# Mutating a minibinder against a GyrI-like domain

A phenylalanine sits at the heart of this binding site, on a target strand that offers its backbone for pairing beside a neighboring helix. The target is a GyrI-like small molecule binding domain-containing protein from Comamonadaceae.

Target sequence: MGRPPAKSVPMACLTIGHYDYLMPAAKAIKVAELMQDAFNCTRSFGDHDYVYEVQPEQPRVSFSLVRPNQVRMPDAEPTRQPAKPRLLK

Starting minibinder, 93 residues: RRLRLFRRMSRREARRLARAFRKVVARRFPGMTPEEIIEAFRRMDDEELAEFLQEIRERDPRVQIEFDAQARRSLRAAIEAFFARQLRRAERQ

Predicted starting complex, target first:
């Protein structure tokens, strides 16, 4: 495999609750549809085991199509160079 | 404090999306009624829908495509509702 992708696929930011997930838009649509069957819940430890209390609020799902130039990848390699002192801290 | 995660389509942005949508629809579904277009939309698989949304955005680089699906409601249903509204607006022109 080694050749670059011939064409970028559409990308989306799928938000579930307070977390954002960048993925191909078709997969984001699929995950959002699967979330129809999901419940918000809170996990706590009861007398003998965990209890999953279903919450009345429904899972919040949102979808935003993103452009390729809106995506910034992390630094690709673990840095081998020492980090310079950072003045912003 | 304000910010909500992603809520924010201004009225100008919504108009750009609607205009881009109508142009893509006219190209892809010439001569079809709104009901026929909605039915075609329902038959799209996830990849076809993603490509359709991408074509709308390619029409105008400033268009933002964002949809909010409340729990128990399909994201596809939210998108469909938006499309249906835009098709009805187009008929009034």
């Amino acid at each position: 495999m080694g050749r670059p992708p011939a064409k970028s696929v559409p990308m989306a930011c799928l938000t579930i609750g307070h977390y954002d997930y960048l993925m191909p838009a078709a997969k984001a649509i699929k995950v959002a549809e699967l979330m129809q069957d999901a419940f918000n819940c809170t996990r706590s430890f009861g007398d003998h085991d965990y209890v999953y209390e279903v919450q009345p609020e429904q899972p919040r799902v949102s979808f935003s199509l993103v452009r390729p130039n809106q995506v910034r990848m992390p630094d690709a390699e673990p840095t081998r160079q020492p980090a310079k002192p950072r003045l912003l801290k | 404090r304000r910010l909500r995660l992603f809520r924010r389509m201004s009225r100008r942005e919504a108009r750009r999306l609607a205009r881009a949508f109508r142009k893509v629809v006219a190209r892809r579904f010439p001569g079809m009624t709104p009901e026929e277009i909605i039915e075609a939309f329902r038959r799209m698989d996830d990849e076809e829908l993603a490509e359709f949304l991408q074509e709308i955005r390619e029409r105008d680089p400033r268009v933002q495509i964002e949809f909010d699906a409340q729990a128990r409601r399909s994201l596809r249903a939210a998108i469909e509702a938006f499309f249906a509204r835009q098709l009805r607006r187009a008929e009034r022109q």

That phenylalanine is target F63. The binder pairs its own strand with target V61, F63 and L65, lays helix 3 across target A26 and I29, and brings the start of helix 4 to target E33. All structures and outcomes here are computed, with no experiment behind them. Each candidate is built on the current lead and compared with it, beginning with the starting design.

## R76E

Binder R76, in helix 4, rests against target E33 and hydrogen-bonds to it through the backbone. Our calculations indicate that R76E disfavors complex formation. E76 has no lasting contact, the binder shifts, and pairing with target L65 is lost. Repulsion between the two glutamates is a likely cause.

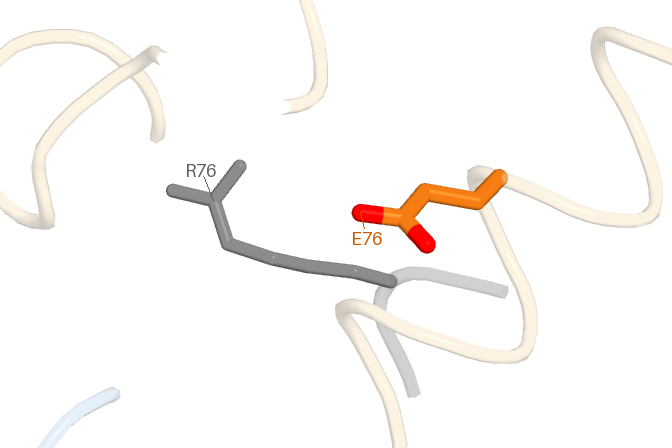
R76E, with the old binder overlaid on the new pose, the old side chain gray and the new orange; target residues, otherwise blue, are too distant to draw. Dashes in these pictures mark polar contacts in a single prediction; the text follows the consensus of the predictions, so the two can differ.

## I65H

Binder I65 pairs its strand backbone with target L65 and also leans on that leucine. The model predicts severely impaired binding for I65H. No reliable placement of the binder emerges, which suggests that a polar ring replaces this hydrophobic contact poorly.

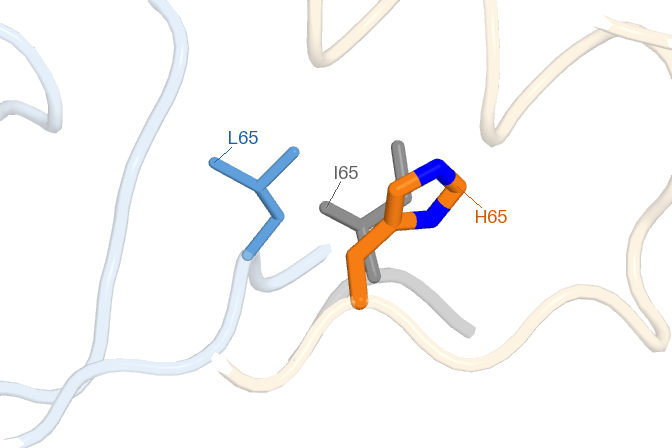
I65H beside target L65.

## D46V

Binder D46, in helix 3, lies against target A26, I29 and K30. D46V is predicted to render the binder far less potent at binding. The complex can no longer be modelled with confidence, perhaps because a negative charge matters near target K30.

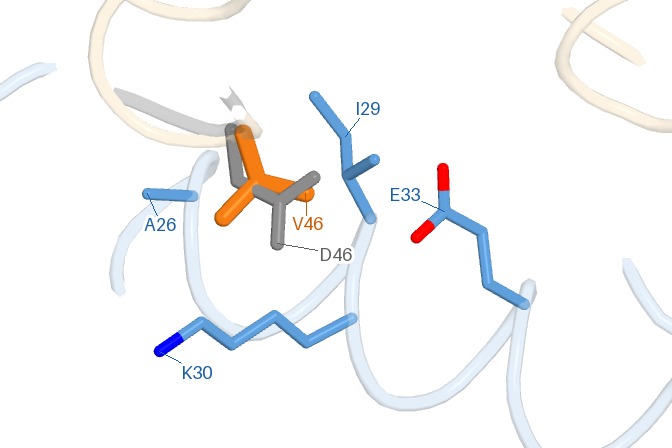
D46V with target A26, I29, K30 and E33.

## F67Y/A71F/S74Y

Binder F67 pairs with target F63. In the following loop, A71 grazes target Q58, and S74 hydrogen-bonds to target E33 and Q36. By our calculations, the combination disfavors the complex.

Y67 and F71 both press on target F63, but Y74 makes no stable contact, the binder shifts, and pairing with target L65 breaks. Added bulk may displace the strand, though no single mutation can be blamed.

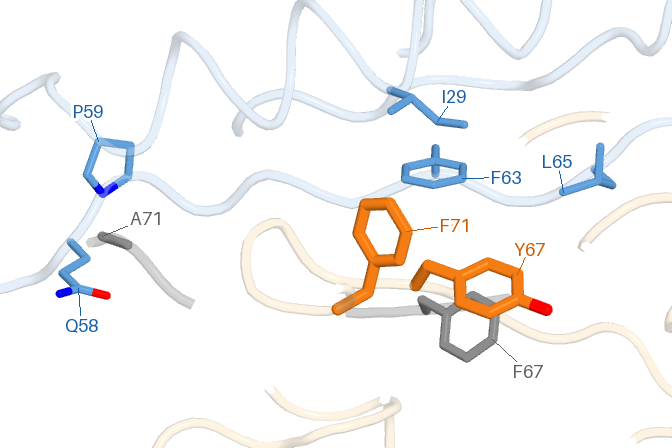
F67Y/A71F with target I29, Q58, P59, F63 and L65.

## L53F

Binder L53 reaches from helix 3 to target F63. Modelled binding is impaired with L53F. The ring meets target L65 instead, and binder L75 leaves target A32, hinting that the larger side chain disturbs nearby packing.

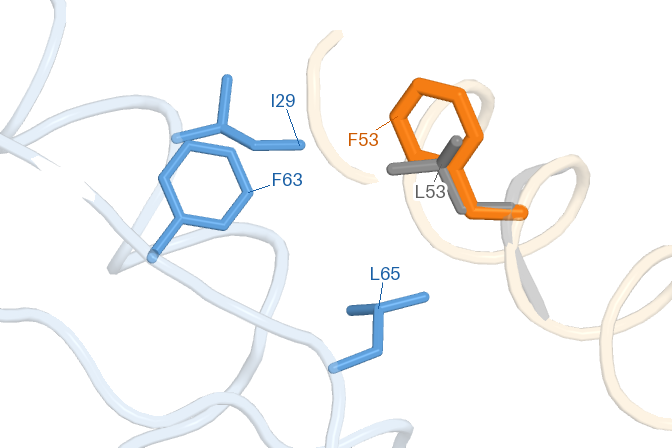
L53F among target I29, F63 and L65.

## R57Q

Binder R57, in helix 3, touches target L65 and R67 and hydrogen-bonds to the backbone of target V66. R57Q is expected to make the binder more potent at binding, and this candidate becomes the current lead.

Q57 still touches both residues, and the backbones of binder Q57 and D60 now hydrogen-bond to target R67. Removing a positive charge beside that arginine plausibly lets it settle against the binder.

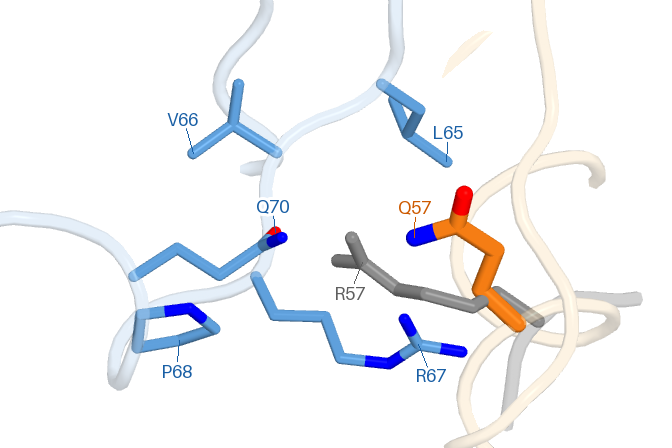
R57Q with target L65, V66, R67, P68 and Q70.

## R28W

Binder R28, in helix 1, has no consistent contact with the target. Our calculations find R28W roughly neutral toward complex formation. The tryptophan finds no partner either, and it is not kept.

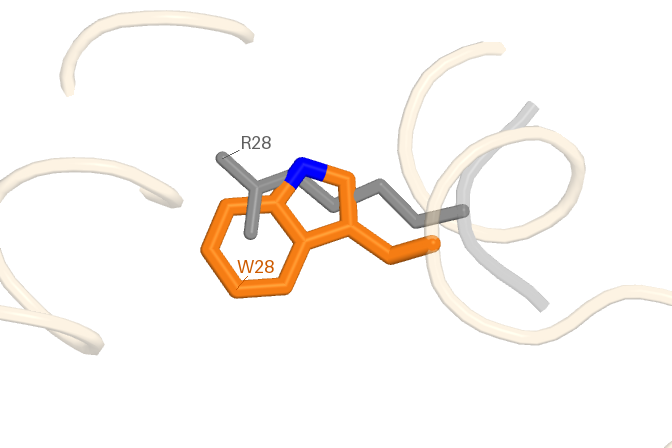
R28W, with no target residue near enough to draw.

## D46E/A69L/A71G

Binder D46 touches target A26 and I29, close to the like charge of target E33. Binder A69 pairs with target V61, and binder A71 brushes target Q58. The model predicts improved binding, so all three mutations enter the current lead.

E46 also reaches target K30, while L69 and G71 keep the same partners. The longer acid may sit better between target K30 and E33, but its share of the gain is not isolated.

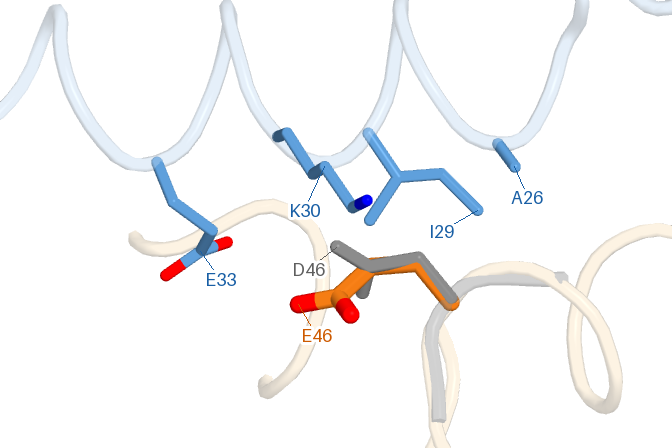
D46E with target A26, I29, K30 and E33.

## R28W on the updated lead

Binder R28 still lies outside the interface. R28W is predicted to leave the binder neither more nor less potent at binding. W28 again forms no lasting contact, and arginine stays.

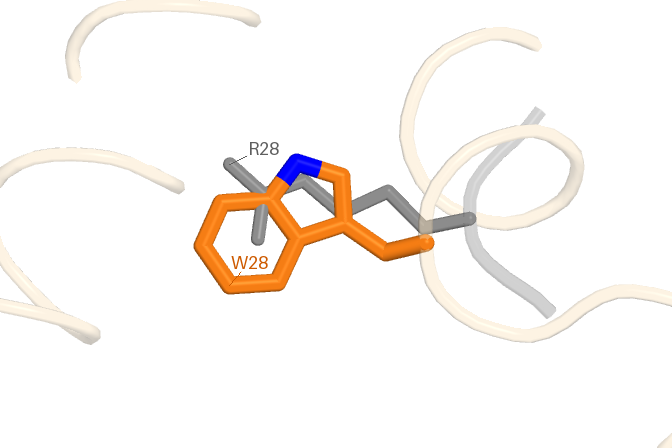
R28W, with no target residue within drawing range.

## E46I

Binder E46 rests on target A26, I29 and K30. Calculations indicate that E46I disfavors complex formation. Isoleucine touches the same residues, but binder I65 loses its packing against target L65. As with valine, the missing charge may be the problem.

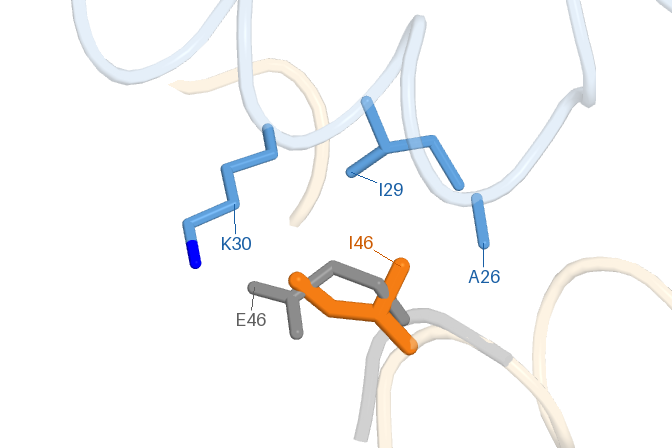
E46I against target A26, I29 and K30.

## E47Q

Binder E47, in helix 3, touches target A26 and forms a salt bridge with target K30. Modelled binding is essentially unaltered by E47Q, which is not adopted. Q47 keeps the packing without the bridge, so that ion pair appears dispensable.

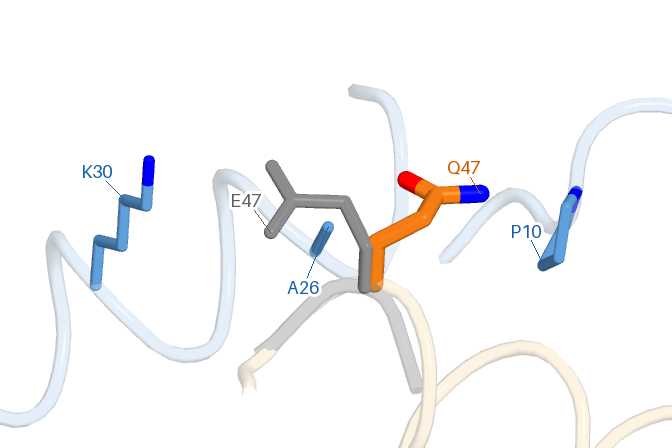
E47Q near target P10, A26 and K30.

## E46T/D68M/R76H

Binder E46 contacts the target helix, binder D68 skims target V61 and S62, and the backbone of binder R76 bonds to target E33. Together, the mutations are predicted to weaken binding.

T46 and H76 preserve their contacts and M68 settles on target S62, while binder R72 leaves target Q58. These changes explain little, though losing the acid at binder position 46 fits earlier results.

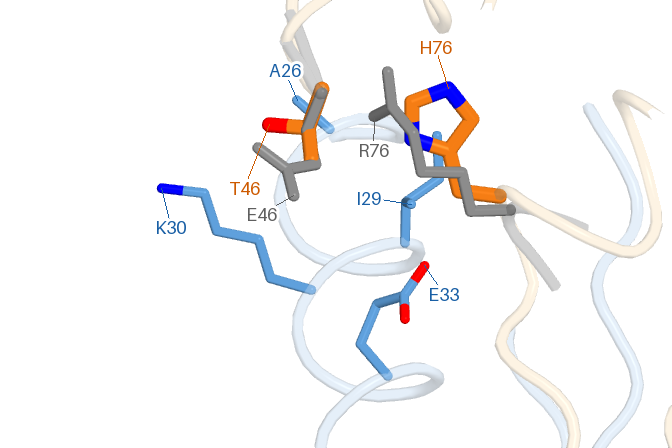
E46T/R76H with target A26, I29, K30 and E33.

## E46R/L69M/R72Q

Binder E46 lies by target K30, binder L69 pairs with target V61, and binder R72 engages target Q36, F39 and Q58 from the loop. Our calculations show a less favorable complex.

R46 gains a salt bridge with target E33, but binder residues 74 to 76 lose their hydrogen bonds to it, and Q72 retains almost no contact. The new arginine may draw that glutamate away from more useful partners.

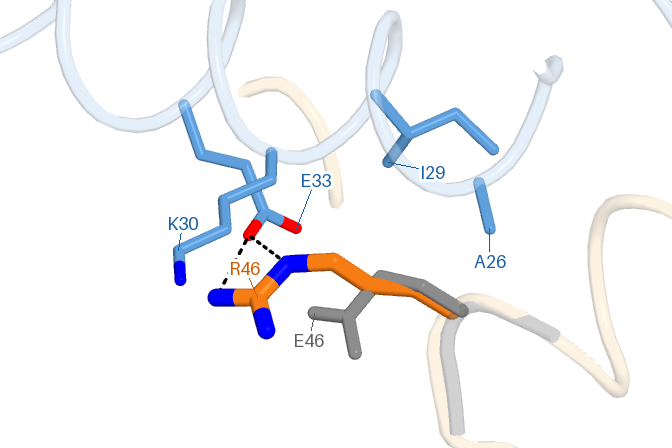
E46R with target A26, I29, K30 and E33.

## Q57I/L75A

Binder Q57 touches target L65 and R67, while L75, in binder helix 4, contacts target I29, A32 and F63. The model reports improved binding, and the pair joins the current lead.

I57 keeps the same partners, and A75 sits against target A32 and E33. Binder L69 now reaches target F63, and binder L53 meets target L65. Alanine may make room for this repacking, and isoleucine may suit the neighboring leucine; either could account for the gain.

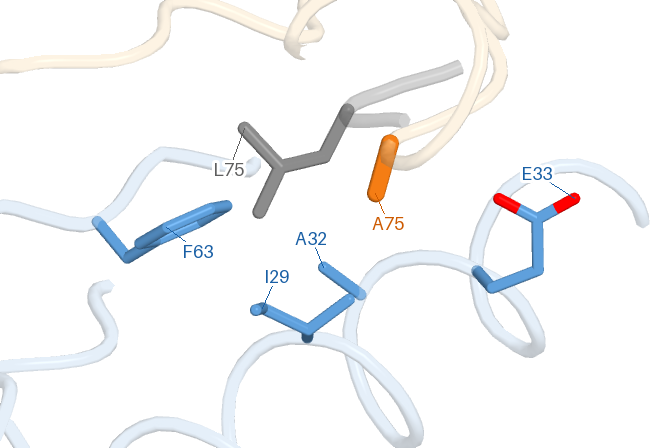
L75A with target I29, A32, E33 and F63.

## R1F/A50F/Q70Y

Binder R1 has no regular partner, A50 in binder helix 3 nestles against target P10, A25 and A26, and binder Q70 hydrogen-bonds to target R60. This set is predicted to render the binder far less potent at binding.

F1 stays free and Y70 loses the hydrogen bond. F50 extends to target I29, F63 and L65, but binder E46 and E47 come away from target A26. The ring may wedge helix 3 outward, so added contacts need not mean a better fit.

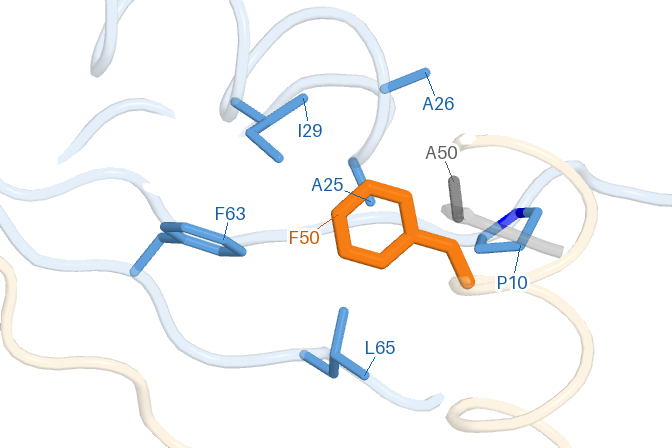
A50F among target P10, A25, A26, I29, F63 and L65.

## R1K/V63D/G71N

In the binder's loops, R1 is unengaged, V63 bonds through its backbone to target R67, and G71 grazes target Q58. Calculations rate the combination about neutral, and the current lead stands.

K1 touches target H18, and D63 and N71 keep the existing contacts. Binder I57 and D60 lose their bonds to target R67, so gains and losses may cancel.

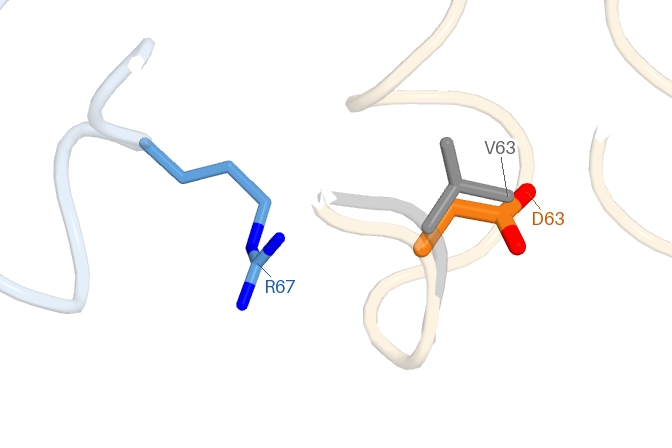
V63D beside target R67.

## E51R/A75N

Binder E51, in helix 3, rests on target P10, and binder A75 fits against target A32 and E33. The model predicts impaired binding. R51 scarcely reaches the proline, and N75 bonds to the backbone of target I29 but leaves A32. Binder S74 also loses its bond to target E33, possibly because asparagine crowds this junction.

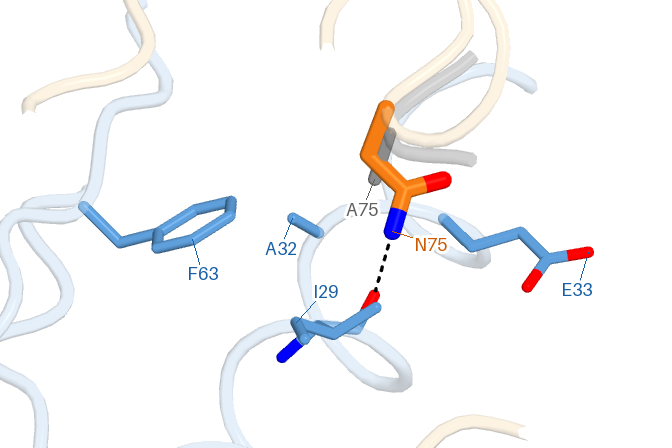
A75N with target I29, A32, E33 and F63.

## E46D/Q70S

Binder E46 touches target A26, I29 and K30, and binder Q70 bonds to target R60. Predicted binding potency is about the same, so neither mutation is kept. D46 no longer reaches the lysine, while S70 switches to the backbone of target V61. Either acid may serve, or the two changes may offset each other.

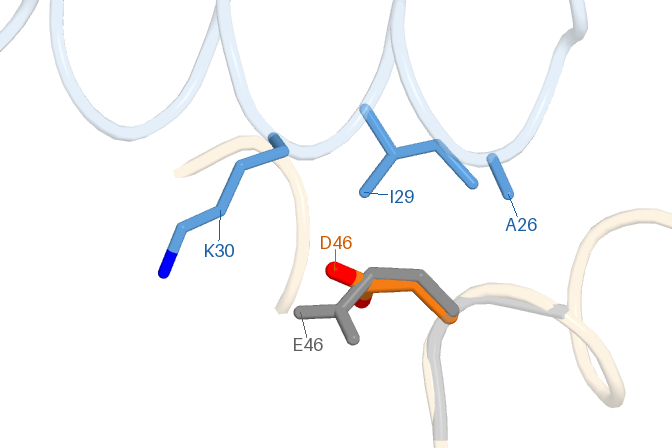
E46D with target A26, I29 and K30.

## The resulting design: D46E/R57I/A69L/A71G/L75A

The best design is the Q57I/L75A candidate, which has a confidently modelled interface and is predicted to bind far better than the start.

Final sequence: RRLRLFRRMSRREARRLARAFRKVVARRFPGMTPEEIIEAFRRMDEEELAEFLQEIIERDPRVQIEFDLQGRRSARAAIEAFFARQLRRAERQ

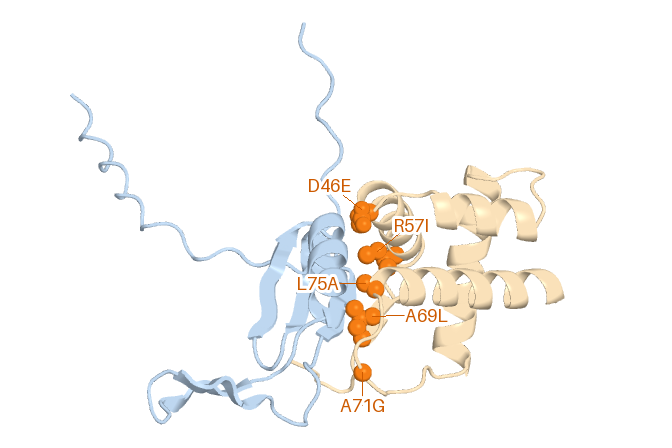
The final complex, with the target pale blue, the binder pale orange and side chains that differ from the start as orange spheres.

## What this target wants

The predictions favor backbone pairing of binder positions 65, 67 and 69 with target L65, F63 and V61, supported by hydrophobic side chains: here isoleucine, phenylalanine and leucine. On binder helix 3, they favor an acid at 46, leucine over phenylalanine at 53, and an uncharged residue at 57 beside target R67.

Combined mutations suggest, less firmly, alanine at binder positions 50 and 75, arginine at 72, and intact hydrogen bonds from 74 to 76 to target E33. The predictions argue against histidine at binder position 65, an acid at 76, a hydrophobic residue at 46, and extra aromatic bulk directed toward target F63.